# A nanobody against an Acetobacterium universal stress protein

The target is a universal stress protein from Acetobacterium.

Target sequence: MKKILVPVDGSEISLKGADKAVELAKKFESEVTFLSVIETKPLFYGTGVIPTNSLELIKQIEDNQSEEFEKLLGSLLEKYKSSGLVLKKKVIAGAVDAEIEEFAKEEYFDLIVMGKRGMSAAKRFFVGSNTRKIIEIAPCSVLVVKD

Starting nanobody, numbered sequentially along its chain: QVQLVESGGGLVQAGGSLRLSCAASGRGFSIYVMGWFRQAPGKEREIVGAIYWDGGPTYYADSVRGRVTISRDYAQNTVYLQMNSLKPEDTAVYYCAALVRDRSSSGLTERFYEYWGQGTQVTVSS

Predicted complex (target, then binder):
């Protein structure tokens, strides 16, 4: 167990996933990477014409989300800095499931630790759609943290 | 891998014009967005504008709107930044950057740009 990936979206359960991942990493002396994915809608269809003022709004939204996730991940690095672990953070843009799968494969992660649900899932008893998809496609073992 | 080389920087008088070029080279890449960024002394780097390679809109920051034009040459894999009515506050190092991933981001957020040129100095004298 050398590398643990922790997708974080700010939900309470994703933060519990971070705690669990650090707990495991201490036992195995693993490095931990906290990953947040900014999910942007497909606003560009190759040939579409989009008004210029729409681009400024899109940029503001994406910049704000990026800053918010950087602050969140920075706070996690600070929270665990006395752990003695190698801790990393990354913010990327894309489809949540695809980006997590690709990043875990490309960077050779051994374990993904994620919450049962994300920010958008309201029903407590159901596995979130992103979590369900990652269990199916992940290139490595997945640990799902429950509330 | 993509390499980006800017050229065309220099000294110009206020009210003047300057055209910057950014040539992209390398193997196995498909450009999604090319962006122009600038960093004035003591300031954070900021986007000047961006162009989507396969058609689509061109973005310009408010600070330069109406004074700059971004264009591209498909045959040369080159992007140009035409700057007119230059002001002393336009003095900065200008960077070309490229995003070669699919359309997962807007292409307007600096941190997602993957490849960067070395920068070219533009100095506007009063």
């Amino acid at each position: 167990m050398k590398k643990i990936l922790v997708p974080v979206d700010g939900s309470e359960i994703s933060l519990k996933g971070a705690d669990k991942a650090v707990e495991l990493a201490k036992k195995f002396e693993s490095e931990v990477t906290f990953l947040s994915v900014i999910e942007t809608k497909p606003l560009f269809y190759g040939t579409g014409v989009i008004p210029t003022n729409s681009l400024e709004l899109i940029k503001q939204i994406e910049d704000n989300q990026s800053e918010e996730f950087e602050k969140l991940l920075g706070s996690l690095l600070e929270k665990y800095k006395s752990s003695g672990l190698v801790l990393k953070k990354k913010v990327i843009a894309g489809a949540v499931d695809a980006e997590i799968e690709e990043f875990a494969k490309e960077e050779y992660f051994d374990l993904i630790v994620m919450g049962k649900r994300g920010m958008s899932a309201a029903k407590r008893f159901f596995v979130g759609s992103n979590t369900r998809k990652i269990i199916e496609i992940a290139p490595c073992s997945v640990l799902v943290v429950k509330d | 891998q993509v390499q980006l080389v800017e050229s065309g920087g220099g000294l110009v008088q206020a009210g003047g014009s300057l055209r910057l070029s950014c040539a992209a080279s390398g193997r196995g890449f498909s450009i999604y967005v090319m962006g122009w960024f600038r960093q004035a002394p003591g300031k954070e780097r900021e986007i000047v504008g961006a162009i989507y390679w396969d058609g689509g809109p061109t973005y310009y920051a408010d600070s330069v709107r109406g004074r700059v034009t971004i264009s591209r040459d498909y045959a040369q894999n080159t992007v140009y930044l035409q700057m007119n009515s230059l002001k002393p506050e336009d003095t900065a190092v200008y960077y070309c950057a490229a995003l070669v991933r699919d359309r997962s981001s807007s292409g307007l957020t600096e941190r997602f740009y993957e490849y960067w040129g070395q920068g070219t100095q533009v100095t506007v004298s009063s």

All structures and binding effects described here come from prediction rather than measurement.

## The binder's loops against the target's helix and strands

After Y59V in CDR2, predicted affinity is far lower than that of the starting design. The binder's Tyr59 lies against the target's helical residues Leu55, Glu56 and Lys59, and hydrogen-bonds to Glu56. The mutant cannot be placed reliably, but valine, short and without a hydroxyl, probably cannot reproduce these contacts.

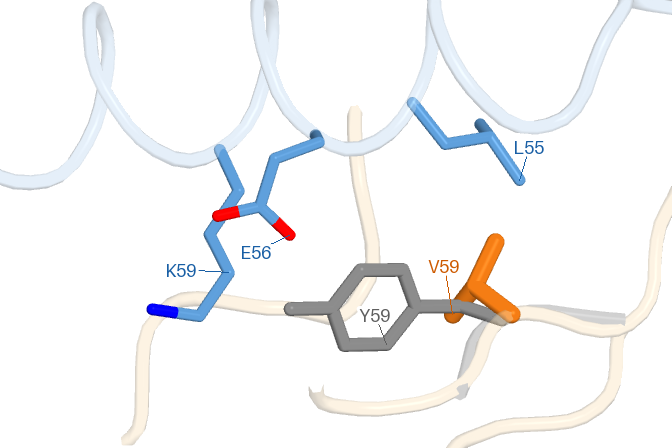
Y59V laid onto the earlier pose, with the old side chain gray, the new one orange, and target Leu55, Glu56 and Lys59 blue. In every panel, a dashed line is a polar contact in that particular model; the description keeps to bonds found in a majority of the models.

The mutant combining Y32D in CDR1 with F112L in CDR3, modelled with the target, appears to bind more weakly than the starting design. Binder Tyr32 only grazes target Phe44, whereas Phe112 nestles against the target's Ile38, Glu62, Val91, Ile92 and Ala93. Leucine may fill this largely nonpolar patch less well than a ring, but with paired replacements and no dependable pose, neither can be blamed alone.

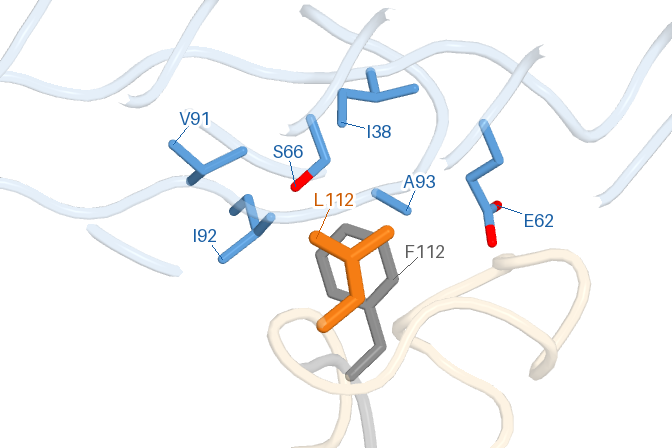
F112L beside target Ile38, Glu62, Val91, Ile92 and Ala93.

G55T in CDR2 renders the binder less potent in predicted binding, so the starting design stays. Binder Gly55 makes only glancing contact with target Gly46, and the mutant's placement is uncertain. The contacts do not explain this loss.

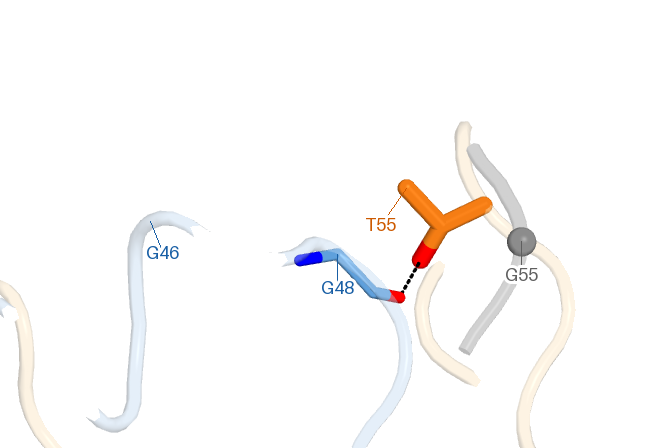
G55T near target Gly46 and Gly48.

## The middle of CDR3, and CDR1

The S104G mutant, altered in CDR3, is a better predicted binder than the starting design and becomes the best design so far. Glycine gives up serine's contact with target Gly94 but keeps the backbone hydrogen bond to target Thr40. Next door, binder Arg103 gains contact with the target's Glu99 and a salt bridge to its Glu102. Glycine allows backbone angles that other residues resist, which may help the loop settle.

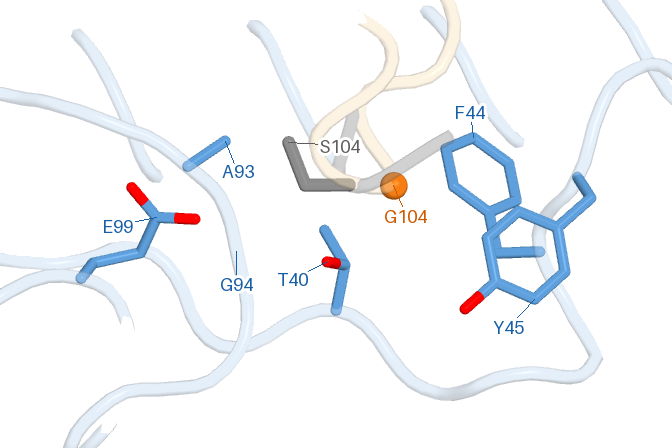
S104G with target Thr40, Ala93, Gly94 and Glu99.

Introducing Y32Q into this new design greatly decreases its computed affinity. Binder Tyr32 has no persistent target contact at this stage, and the mutant yields no trustworthy pose, so contacts offer no explanation. The ring might instead support the binder's own loops.

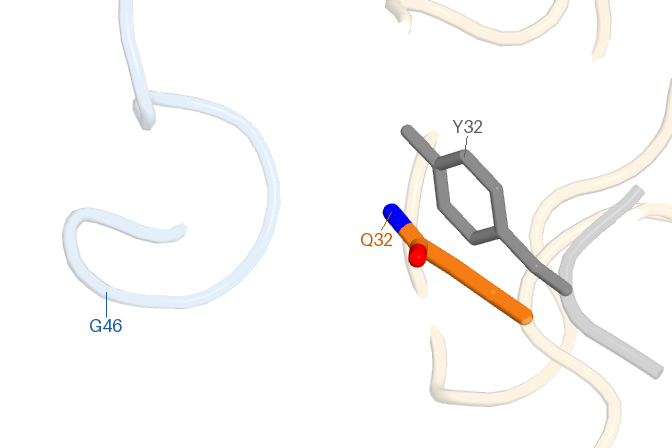
Y32Q shown with target Gly46.

Following L108N in CDR3, the binder is expected to bind far more weakly than the best design so far. Its Leu108 rests on target Leu55 and Lys59. Although lysine ends in a charge, its hydrocarbon stem is a good partner for leucine. Polar asparagine probably suits this surface poorly, though the mutant's position is unresolved.

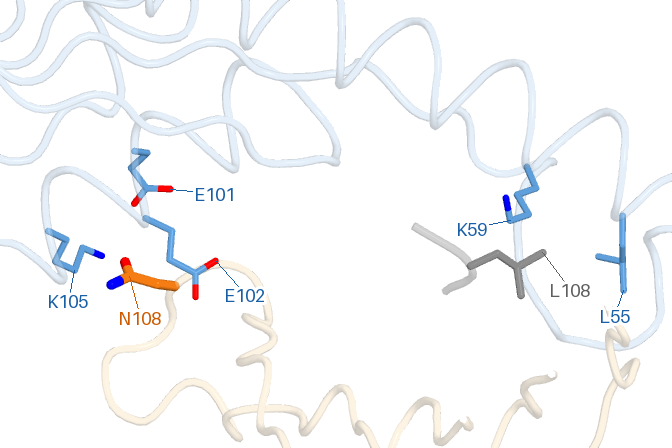
L108N laid onto the earlier pose, with target residues including Leu55 and Lys59.

## Binder position 102 in CDR3

After D102T, predicted affinity is lower than that of the best design so far. Binder Asp102 only brushes target Tyr45, while threonine meets target Ile92 and Ala93 in a shifted pose. Binder Arg101 switches its salt bridge from target Glu102 to Glu107, and binder Gly104 gains a backbone hydrogen bond with target Ala93. However, binder Tyr59 leaves target Lys59 and binder Arg103 loses its packing against target Glu99. The new contacts apparently do not repay the cost of rearranging.

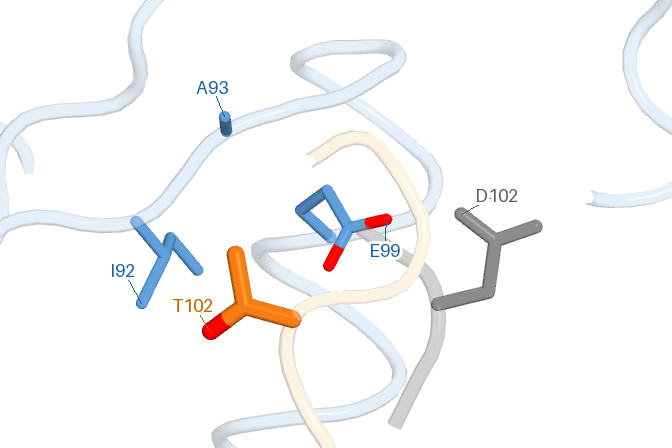
D102T with target Ile92, Ala93 and Glu99, the old binder laid onto the new pose.

The D102G mutant, modelled in the complex, appears to be a stronger binder, and this replacement is kept alongside S104G. The pose again shifts, and the backbone of Gly102 hydrogen-bonds to target Glu99. Binder Arg101 now lies against target Phe103 and Glu107, forming a salt bridge with the latter. In exchange, binder Pro57 loses target Leu55, and Tyr59 loses target Glu56. Removing a negative charge near an acidic helix may help, but threonine does that too, so glycine's small size or flexibility is the likelier cause.

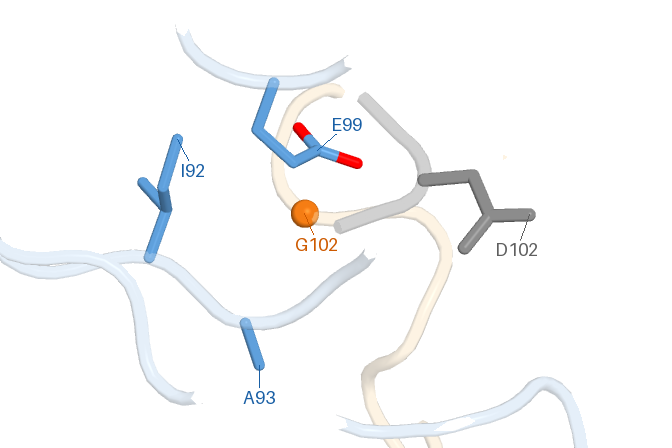
D102G with target Ile92, Ala93 and Glu99, the old binder laid onto the new pose.

G102R makes predicted binding far less potent, so glycine stays. Arginine scarcely reaches target Glu99, the backbone bond disappears, and the pose moves. Binder Arg101 loses target Phe103 and Glu107, although some earlier contacts return, including the bond from binder Tyr59 to target Glu56. A complementary charge seems to matter less here than room for the backbone to approach.

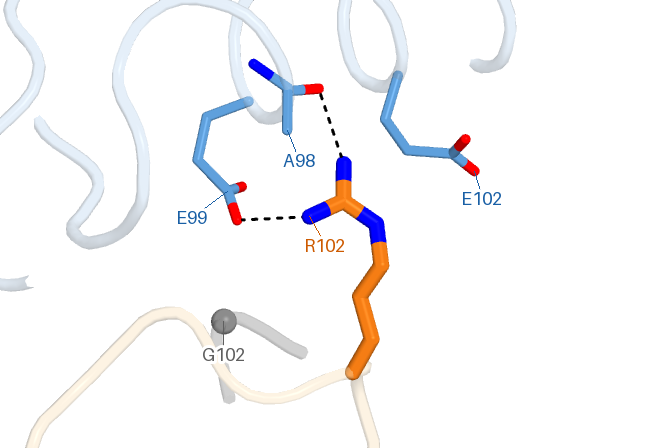
G102R with target Ala98, Glu99 and Glu102, the old binder laid onto the new pose.

## Around the target's Lys90, Glu107 and Ile50

The E114D mutant, changed in CDR3, is predicted to bind better than the best design so far and takes its place. Both acids form a salt bridge with target Lys90, and binder Thr109 loses its hydrogen bond to target Glu62. These contacts do not account for the gain, though the shorter aspartate may sacrifice less freedom in making the same bridge.

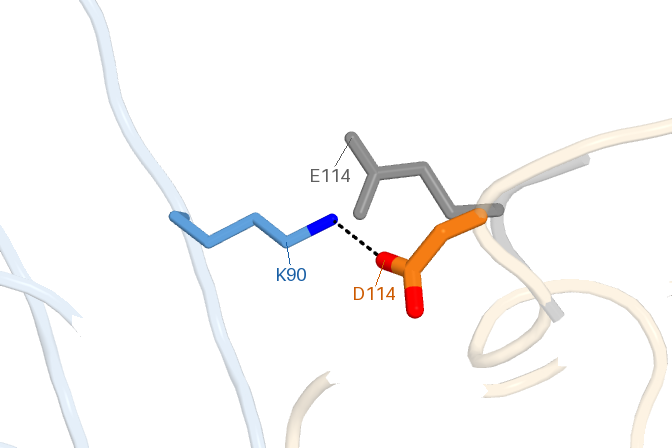
E114D beside target Lys90.

Introducing P57S in CDR2 together with R101Y in CDR3 increases computed affinity, and both are carried forward. Binder Ser57 keeps proline's contact with target Ile50 but not with Phe44. Tyr101 still touches target Phe103 and Glu107, adds Ile92 and Glu106, and trades the salt bridge to Glu107 for a hydrogen bond. Binder Ser106 also gains target Leu55. Tyrosine's ring and hydroxyl plausibly suit a patch that is both nonpolar and acidic, but neither replacement is tested alone.

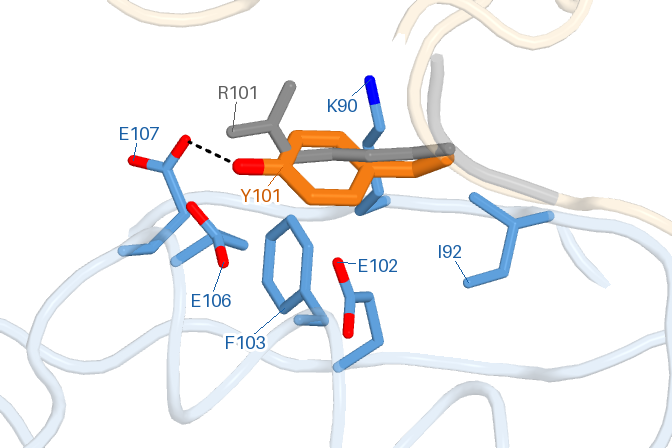
R101Y among target Ile92, Phe103, Glu106 and Glu107.

## CDR3 between the target's helices

Following S106G, the binder is expected to bind far more weakly than the best design so far. Its Ser106 fits against target Leu55, Ile58 and Lys59, and hydrogen-bonds to Glu62 through both backbone and side chain. Glycine merely skims this helix. The pose shifts, adding a bond from binder Arg27 to target Tyr108 but separating binder Gly104, Thr109 and Arg111 from their usual interactions with target Ala93, Asp63 and Ser66, respectively. Serine probably anchors this part of the loop.

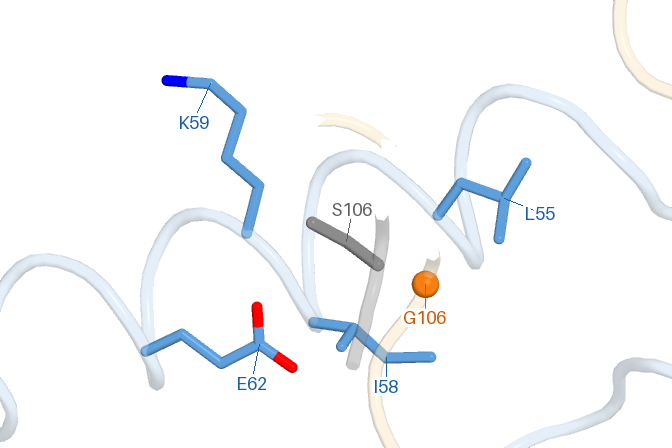
S106G beside target Leu55, Ile58, Lys59 and Glu62.

After G102H, predicted affinity is far lower. Histidine loses the backbone bond to target Glu99 and finds no lasting partner. Binder Gly104 loses its bond with target Ala93, Ser106 leaves target Leu55, and Thr109 switches from target Asp63 to Glu62. Glycine thus outperforms aspartate, threonine, arginine and histidine, suggesting that a side chain here disturbs the loop's fit.

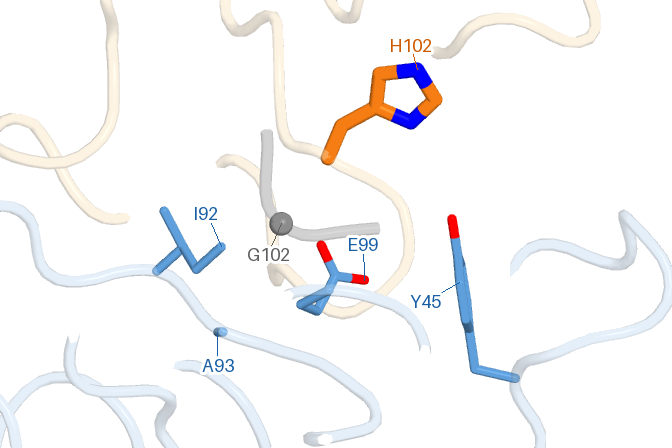
G102H with target Tyr45, Ile92, Ala93 and Glu99.

The L108G mutant, as modelled, appears to be a much weaker binder than the best design so far. Glycine loses target Leu55 and hardly meets Lys59. Binder Ser57 and Ser106 also lose target Ile50 and Leu55, respectively, although Thr109 regains its bond to target Glu62. Together with L108N, this suggests that the position needs nonpolar bulk.

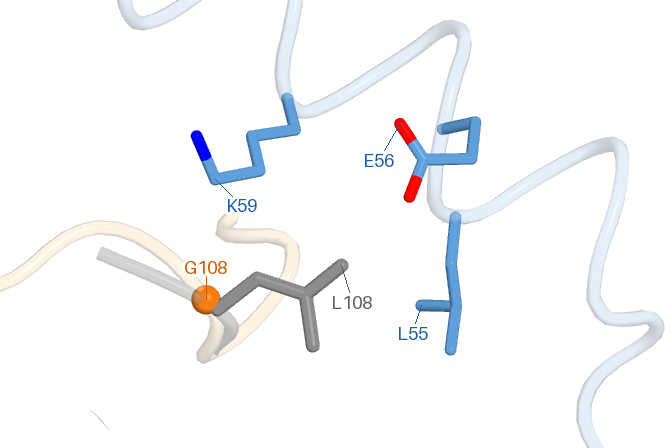
L108G beside target Leu55, Glu56 and Lys59.

R103V renders the binder far less potent in predicted binding than the best design so far, so arginine stays. Binder Arg103 hydrogen-bonds to target Glu99 through its backbone, which valine could in principle also do. With no reliable model of the mutant complex, the contacts leave the loss unexplained. Valine's branching close to the backbone may distort the loop, or arginine's positive charge may matter beside the target's acidic helix.

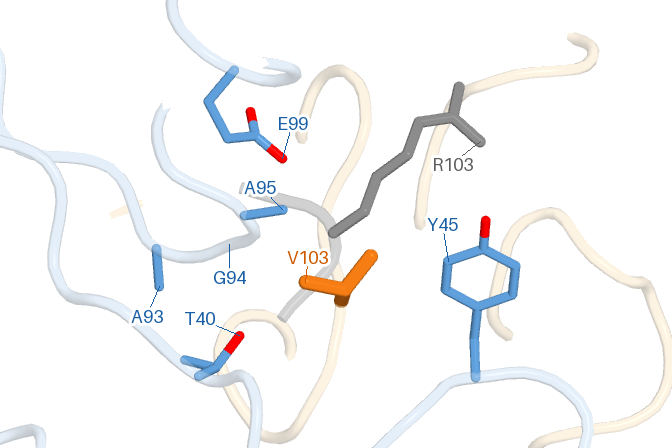
R103V with target Thr40, Tyr45, Ala93 and Glu99.

## The whole interface

The best design overall carries P57S, R101Y, D102G, S104G and E114D. It is predicted to bind far better than the starting design, and its interface is modelled with confidence.

Final sequence: QVQLVESGGGLVQAGGSLRLSCAASGRGFSIYVMGWFRQAPGKEREIVGAIYWDGGSTYYADSVRGRVTISRDYAQNTVYLQMNSLKPEDTAVYYCAALVYGRGSSGLTERFYDYWGQGTQVTVSS

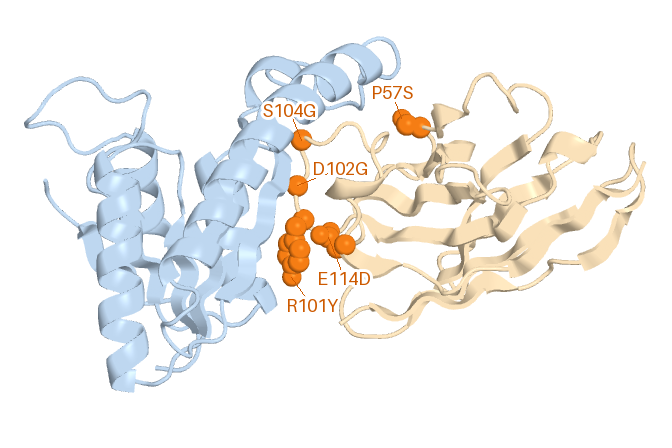
The final complex, with the target pale blue, the binder pale orange and side chains that differ from the start as orange spheres.

The predictions favor an interface carried mainly by CDR3. Glycine is preferred at binder positions 102 and 104, with Arg103 between them, in a stretch whose backbone bonds to target Glu99, Thr40 and Ala93. Along the target helix from Leu55 to Glu62, the predictions favor a small hydrogen-bonding serine at binder position 106 and a nonpolar leucine at 108. Aspartate is preferred to glutamate at 114, opposite target Lys90. The binder's aromatic Tyr101 and Phe112 cover the surface around target Ile92, though the evidence for each comes from paired replacements.

Outside CDR3, the favored design keeps Tyr59 against target Leu55 and gathers Tyr32, Tyr52, Trp53 and Ser57 around target Ile50.

The predictions argue against giving up the binder's tyrosines at 32 and 59, placing threonine at 55 or valine at 103, adding bulk at 102, or stripping the side chains from 106 and 108.